The target is a bacterial histidine kinase, possibly a single domain of it.

Target sequence: MIVEFDRDLQDVLPRYLRGRQEDLGYLQLALTRKDFPSIEKISKRVADTAQKIGMTNLADIAKELVEHSMEHRQEECEAQVVKMRDFLTTVRPKFV

Starting nanobody, numbered sequentially along the chain: QVQLVESGGGLVQAGGSLRLSCAASGITDSIKAMGWYRQAPGKERELVAGILTVDDLPYYADSVKGRFTISRDNAKNTVYLQMNSLKPEDTAVYYCAARENLIVRPDYWGQGTQVTVSS

Predicted complex (target, then binder):
Amino acid sequence: MIVEFDRDLQDVLPRYLRGRQEDLGYLQLALTRKDFPSIEKISKRVADTAQKIGMTNLADIAKELVEHSMEHRQEECEAQVVKMRDFLTTVRPKFV
Amino acid sequence: QVQLVESGGGLVQAGGSLRLSCAASGITDSIKAMGWYRQAPGKERELVAGILTVDDLPYYADSVKGRFTISRDNAKNTVYLQMNSLKPEDTAVYYCAARENLIVRPDYWGQGTQVTVSS
Repeated sequence: MIVEFDRDLQDVLPRYLRGRQEDLGYLQLALTRKDFPSIEKISKRVADTAQKIGMTNLADIAKELVEHSMEHRQEECEAQVVKMRDFLTTVRPKFV
Repeated sequence: QVQLVESGGGLVQAGGSLRLSCAASGITDSIKAMGWYRQAPGKERELVAGILTVDDLPYYADSVKGRFTISRDNAKNTVYLQMNSLKPEDTAVYYCAARENLIVRPDYWGQGTQVTVSS
């Protein structure tokens, strides 16, 4: 997926994405522990930051994860975390 | 309405340091980044440094990496630029800027503060 950014931001986006990879690792651990409060907290952070940086697809994935975590829907949370991983491995920023 | 006021400019010898401040008022949740641009006579305005309001992630132009440090005081809505090892090439008007969009140029600009580095 290609997402466009101002060329002035080319140094910061890789670091933003690295932070989301760390969040993914924490989400995967929380899933194995069925720690829904942690899933909710982390997924809210991902949704908020993704919305602010303009990665609306990531924000939407994370918002659904928030909803599923509040309802303790383990399988649905697992599916959303897979979607999050797939997004983070395929996203390609384009600097304009 | 967003207002940005720069301070801390002045005259300094090469190798010296200055610290710029940008006091922001009227800031809303819509602001995605704040930072500093500069414009030397006869040149286009260019990025110096910025900071994403998400995660406070700083970014820098290549020409200032290792010499300048941007930071932010969220409680005071103030952005700082610590400029070390200054060179005559750093002479410019420095502008504080804020943006609501990360795809296009910044939306809000201060009036600028002059930095002059003598050899």

All structures and effects on binding described here are computed estimates, and none has been tested experimentally.

## Mutant 1: K32L

As far as binding the target goes, K32L is predicted to be beneficial relative to the starting nanobody. Binder Lys32, in CDR1, lies against target Lys52, placing two positively charged side chains together. Leucine keeps the contact without the charge, and binder Val54 gains a contact with target Ile53. The benefit probably comes from removing repulsion while retaining a nonpolar surface for the aliphatic stem of the target lysine. This mutant becomes the baseline.

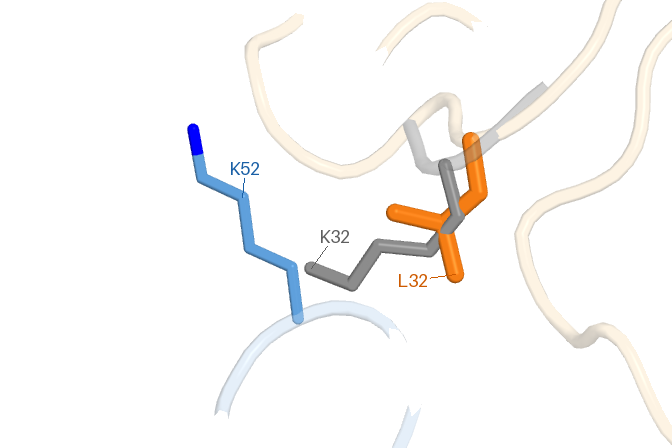
K32L beside target Lys52, with the old side chain in gray, the new one in orange and target residues in blue. Dashes in these pictures mark polar contacts in a single prediction; a bond that most other predictions lack is treated as absent in the text.

## Mutant 2: Y59S

Our calculations indicate that Y59S strongly disfavors complex formation with the target. In the baseline, binder Tyr59 of CDR2 rests against target Leu9 and Val12. The serine mutant cannot be placed reliably on the target, so its contacts are unknown. A small polar side chain presumably cannot cover the hydrophobic surface that the aromatic ring buries. Tyr59 is retained.

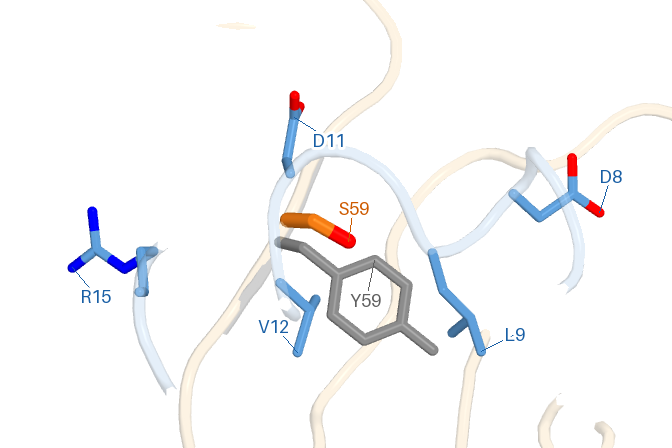
Y59S with target Asp8, Leu9, Asp11, Val12 and Arg15.

## Mutant 3: V54H

The V54H substitution is predicted to severely compromise affinity for the target. Binder Val54, in CDR2, nestles among target Tyr16, Thr49, Lys52 and Ile53, a site well suited to a compact nonpolar group. With histidine, modeling yields no dependable arrangement of the complex. The larger, more polar imidazole may be hard to accommodate there, although size and polarity cannot be separated as causes. The baseline keeps Val54.

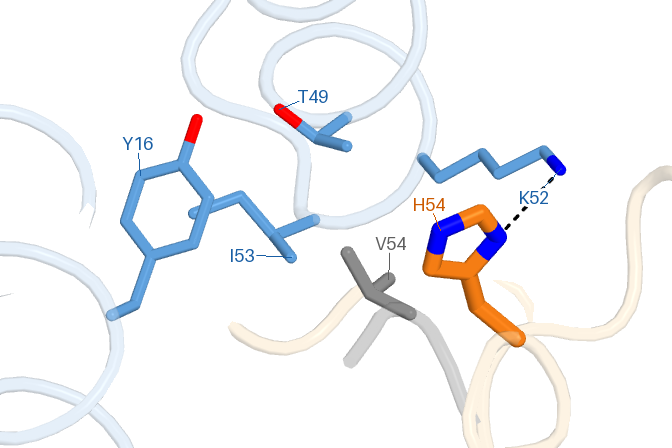
V54H with target Tyr16, Thr49, Lys52 and Ile53.

## Mutant 4: L52Q

In our computational screen, L52Q is predicted to weaken binding greatly. Binder Leu52, also in CDR2, makes a hydrophobic contact with target Val12, whereas the glutamine mutant has no well-defined binding mode. Glutamine is broadly similar in size, so polarity is the likelier problem: burying an amide costs hydrogen bonds to water that a valine side chain cannot replace. The substitution is not carried forward.

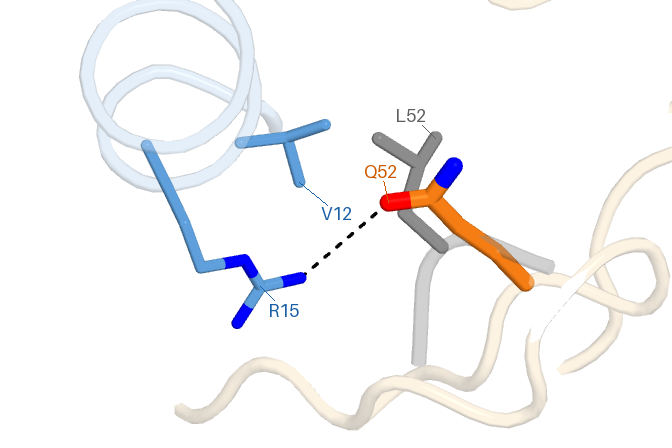
L52Q with target Val12 and Arg15.

## Mutant 5: I103K and V104R

If we introduce I103K and V104R together, the models show tighter binding. Both binder positions lie in CDR3, at the margin of the interface. Ile103 only grazes target Glu4, Phe5, Asp6 and Val96, Val104 only grazes target Asp6, and the new side chains remain just as peripheral. Binder Arg99, however, gains a contact with target Leu9.

Added positive charge near the acidic target residues could help, but no new salt bridge appears, and the contacts do not establish a cause. Neither substitution can be credited individually. Both enter the baseline, joining K32L.

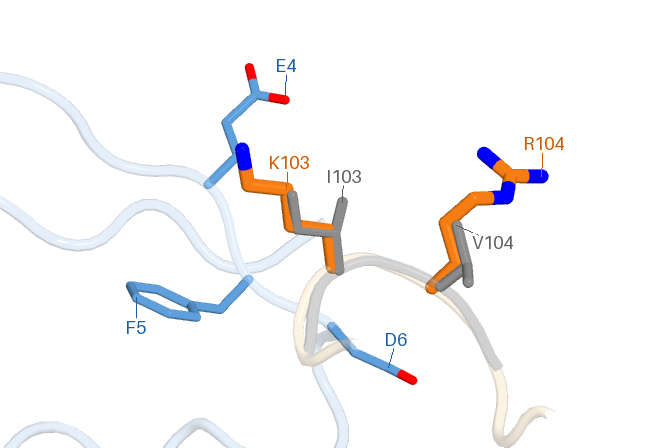
I103K and V104R with target Glu4, Phe5 and Asp6.

## Mutant 6: V54Y and D55Q

For binding to the target, the combination of V54Y and D55Q is predicted to be highly detrimental. In CDR2 of the binder, Tyr54 keeps the contact that valine makes with target Thr49 but loses those with Tyr16, Lys52 and Ile53. Binder Asp55 forms a salt bridge with target Arg20, which neutral Gln55 merely brushes. Binder Leu57 also loses contact with target Tyr16.

An oversized ring and a missing charge pair could each contribute, and their shares are unresolved. The baseline is unchanged.

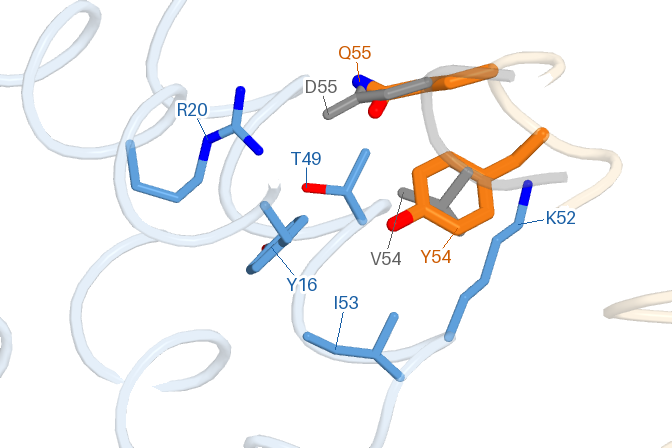
V54Y and D55Q with target Tyr16, Arg20, Thr49, Lys52 and Ile53.

## Mutant 7: D55E

Our calculations indicate that D55E favors complex formation. Binder Glu55 forms the same salt bridge with target Arg20 as aspartate does, while binder Leu57 gives up a contact with target Arg15. The contacts alone therefore do not explain the gain. One possibility is that the extra methylene lets the carboxylate meet the arginine with less strain in CDR2. D55E is added to the baseline.

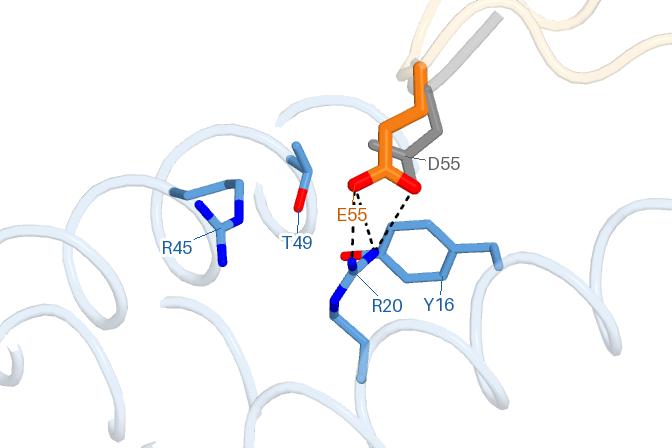
D55E with target Tyr16, Arg20, Arg45 and Thr49.

## Mutant 8: E55Y and L57Y

Together, E55Y and L57Y are expected to compromise affinity for the target severely. Binder Tyr55 lies against target Tyr16, and the salt bridge from Glu55 to target Arg20 is gone. Binder Leu57 contacts target Val12 and Tyr16, whereas Tyr57 contacts Val12 and Arg15. Nearby, binder Val54 loses its hold on target Tyr16 and Ile53.

The new aromatic contacts appear to be poor compensation for the lost charge pair and the disturbed fit of CDR2. The decline cannot be assigned to either tyrosine alone, and neither is kept.

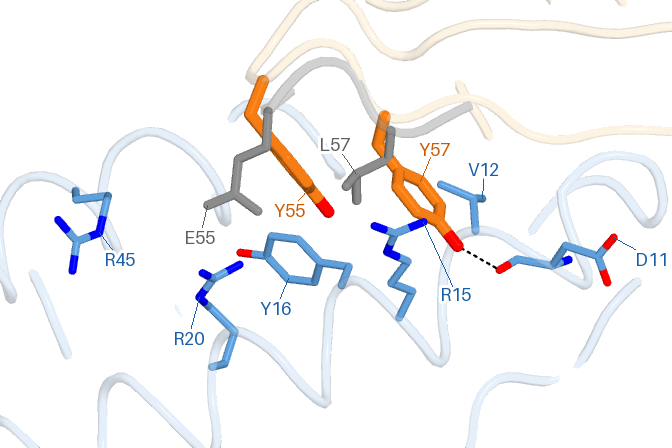
E55Y and L57Y with target Asp11, Val12, Arg15, Tyr16, Arg20 and Arg45.

## Mutant 9: L102F

The calculations predict that L102F weakens binding substantially. Binder Leu102, in CDR3, sits against target Phe5, Leu9 and Ile53 and shares a backbone-to-backbone hydrogen bond with target Asp6. Phenylalanine preserves all of this and also reaches target Leu13, but binder Val54 separates from target Tyr16 and Ile53.

Because binder residues 54 and 102 both meet target Ile53 in the baseline, a bulkier ring at 102 may hinder the seating of CDR2. An added local contact can thus come at a cost elsewhere. Leu102 stays.

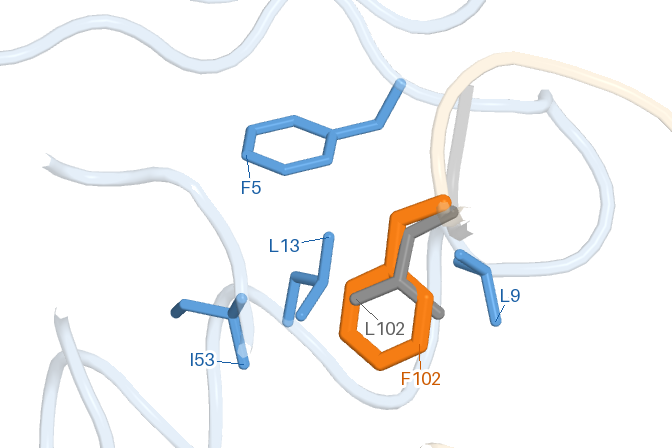
L102F with target Phe5, Leu9, Leu13 and Ile53.

## Mutant 10: R99Y

If we introduce R99Y, predicted binding holds roughly steady. Binder Arg99, in CDR3, lies along target Asp6 and Leu9 and forms a salt bridge with Asp6. Tyrosine covers the same residues and replaces the salt bridge with a hydrogen bond. Binder Arg105 now contacts target Asp6 and makes a backbone hydrogen bond with it, but also approaches the like-charged target Arg7.

These gains and losses may roughly cancel, which suggests that the salt bridge at position 99 is replaceable. With no clear advantage to tyrosine, the baseline retains Arg99.

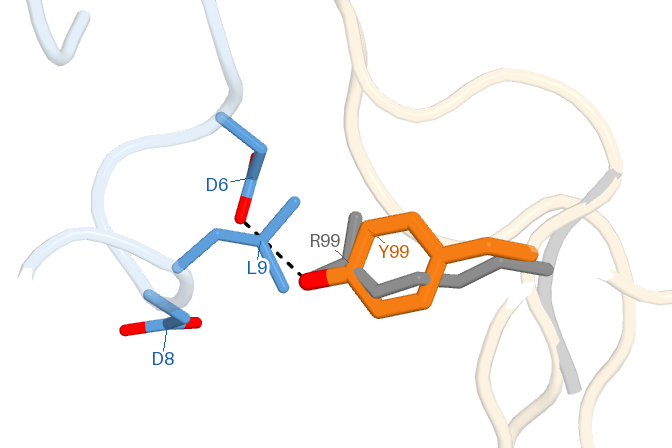
R99Y with target Asp6, Asp8 and Leu9.

## Mutant 11: V54I and P106F

As far as binding goes, V54I combined with P106F is computed to be detrimental. Binder Ile54 maintains the contacts of valine with target Tyr16, Thr49 and Lys52, but not with Ile53. At binder position 106, in CDR3, neither proline nor phenylalanine touches the target consistently.

Even one extra carbon may spoil the fit at position 54, in keeping with the results for histidine and tyrosine. However, replacing a proline could also alter the conformation of CDR3, so the cause remains open. Both substitutions are discarded.

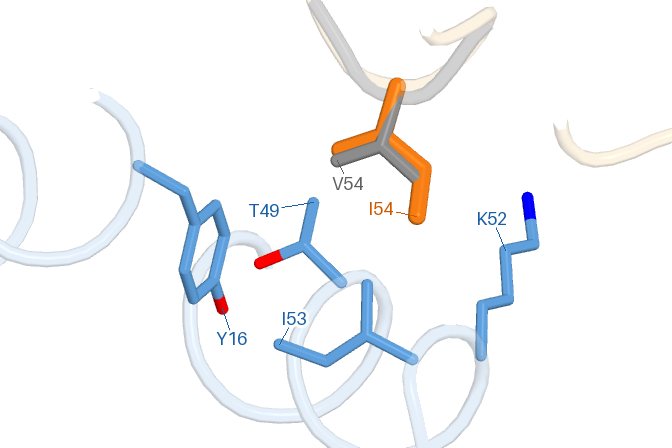
V54I with target Tyr16, Thr49, Lys52 and Ile53.

## Mutant 12: L102I

Our calculations indicate that L102I disfavors complex formation. Like leucine, binder Ile102 contacts target Phe5, Leu9 and Ile53 and keeps the backbone hydrogen bond with target Asp6, so the contacts offer no explanation. Isoleucine has the same volume but branches closer to the backbone, which may suit this hydrophobic site or the CDR3 conformation less well. The baseline keeps leucine.

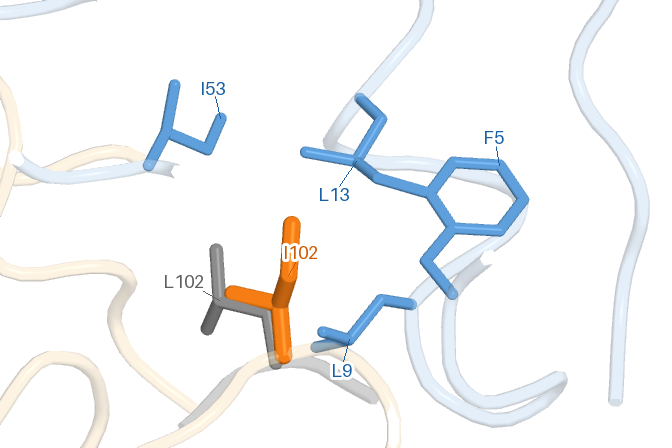
L102I with target Phe5, Leu9, Leu13 and Ile53.

## Mutant 13: K103R

The K103R substitution is predicted to leave affinity for the target largely intact. Binder Lys103 only skims target Glu4, Phe5 and Asp6, while arginine forms a hydrogen bond to the backbone of target Gly54. The positive charge is conserved, and the new bond brings no clear benefit, perhaps because it competes with water at the edge of the interface. Lys103 remains in the baseline.

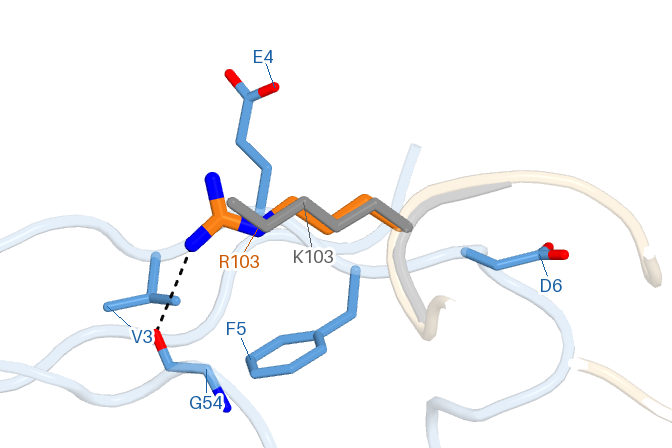
K103R with target Val3, Glu4, Phe5, Asp6 and Gly54.

## Mutant 14: E55G

In our screen, E55G is predicted to weaken binding. The salt bridge between binder Glu55 and target Arg20 disappears, and glycine makes no persistent contact in its place. With no accompanying substitution, this mutant gives more direct support for the value of an acidic side chain here, although glycine may also make CDR2 more flexible. Glu55 is retained.

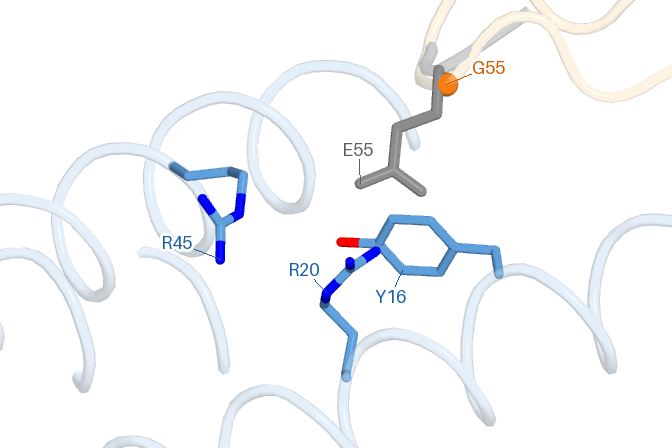
E55G with target Tyr16, Arg20 and Arg45.

## Mutant 15: L102V

With L102V, the models show looser binding. Binder Val102 keeps the backbone hydrogen bond with target Asp6 and the contacts with target Phe5 and Leu9, but it no longer reaches target Ile53 as leucine does. Reach cannot be the only requirement, since isoleucine and phenylalanine both contact Ile53 and also fare worse. Taken together, the variants suggest a preference for the particular shape of leucine, which stays in the baseline.

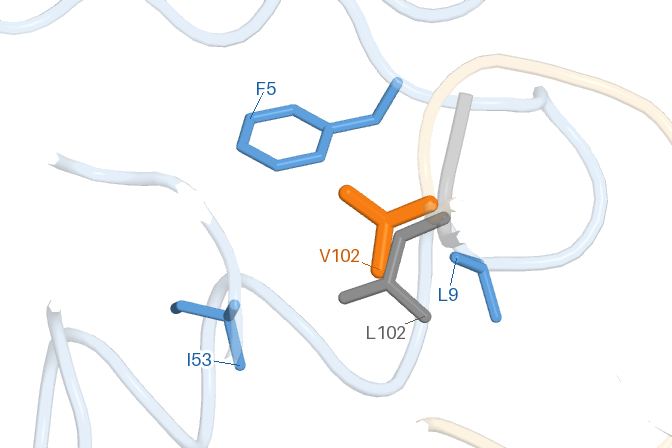
L102V with target Phe5, Leu9 and Ile53.

## Mutant 16: R104D

For target binding, R104D is predicted to be approximately neutral. Arginine and aspartate at binder position 104 both make only glancing contact with target Asp6, and binder Lys103 gains a contact with target Glu4. Tolerance of a charge reversal suggests that this position contributes little directly, and argues against its positive charge as the source of the gain in mutant 5. The baseline keeps Arg104.

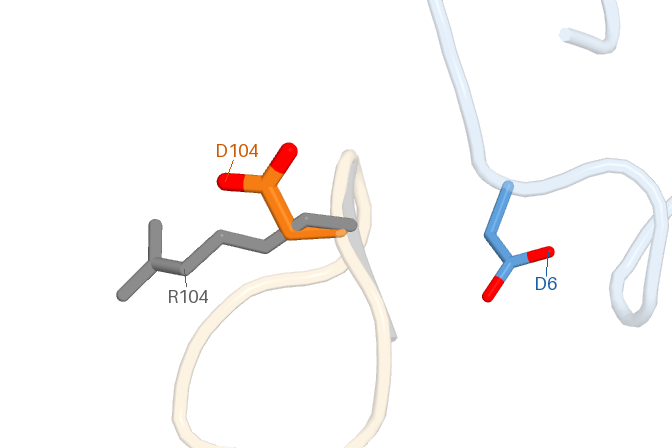
R104D with target Asp6.

## Final design and target preferences

The best design overall is mutant 7, which carries K32L, D55E, I103K and V104R. It is predicted to bind far better than the starting nanobody, and its interface is modeled with confidence.

Final sequence: QVQLVESGGGLVQAGGSLRLSCAASGITDSILAMGWYRQAPGKERELVAGILTVEDLPYYADSVKGRFTISRDNAKNTVYLQMNSLKPEDTAVYYCAARENLKRRPDYWGQGTQVTVSS

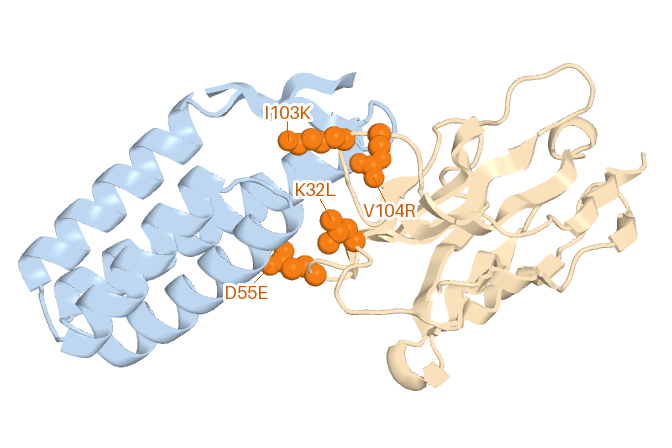
The final complex, with the target in pale blue, the binder in pale orange and the side chains that differ from the start as orange spheres.

The predictions favor a closely fitted hydrophobic interface built from CDR2 and CDR3. On the binder, this means an aromatic Tyr59 over target Leu9 and Val12, a nonpolar Leu52 against Val12, and a compact Val54 among Tyr16, Thr49, Lys52 and Ile53. Binder position 102 is best filled by leucine, with its side chain against target Phe5, Leu9 and Ile53 and its backbone bonded to Asp6.

Around this core, the models favor an acid at binder position 55, preferably glutamate, to pair with target Arg20, and leucine over lysine at position 32, beside target Lys52. Binder position 99 accepts arginine or tyrosine as a partner for target Asp6, while 103 accepts either lysine or arginine and 104 either charge. Binder Leu57 against target Val12 and Tyr16, the backbone bond from binder Pro58 to target Arg15, and framework Tyr37 and Leu47 against target Asp8 also form part of the interface, but none is varied on its own.

The predictions argue against polar replacements such as glutamine at binder position 52 or serine at 59, larger side chains at 54, loss of the negative charge at 55, and bulkier, shorter or differently branched side chains at 102.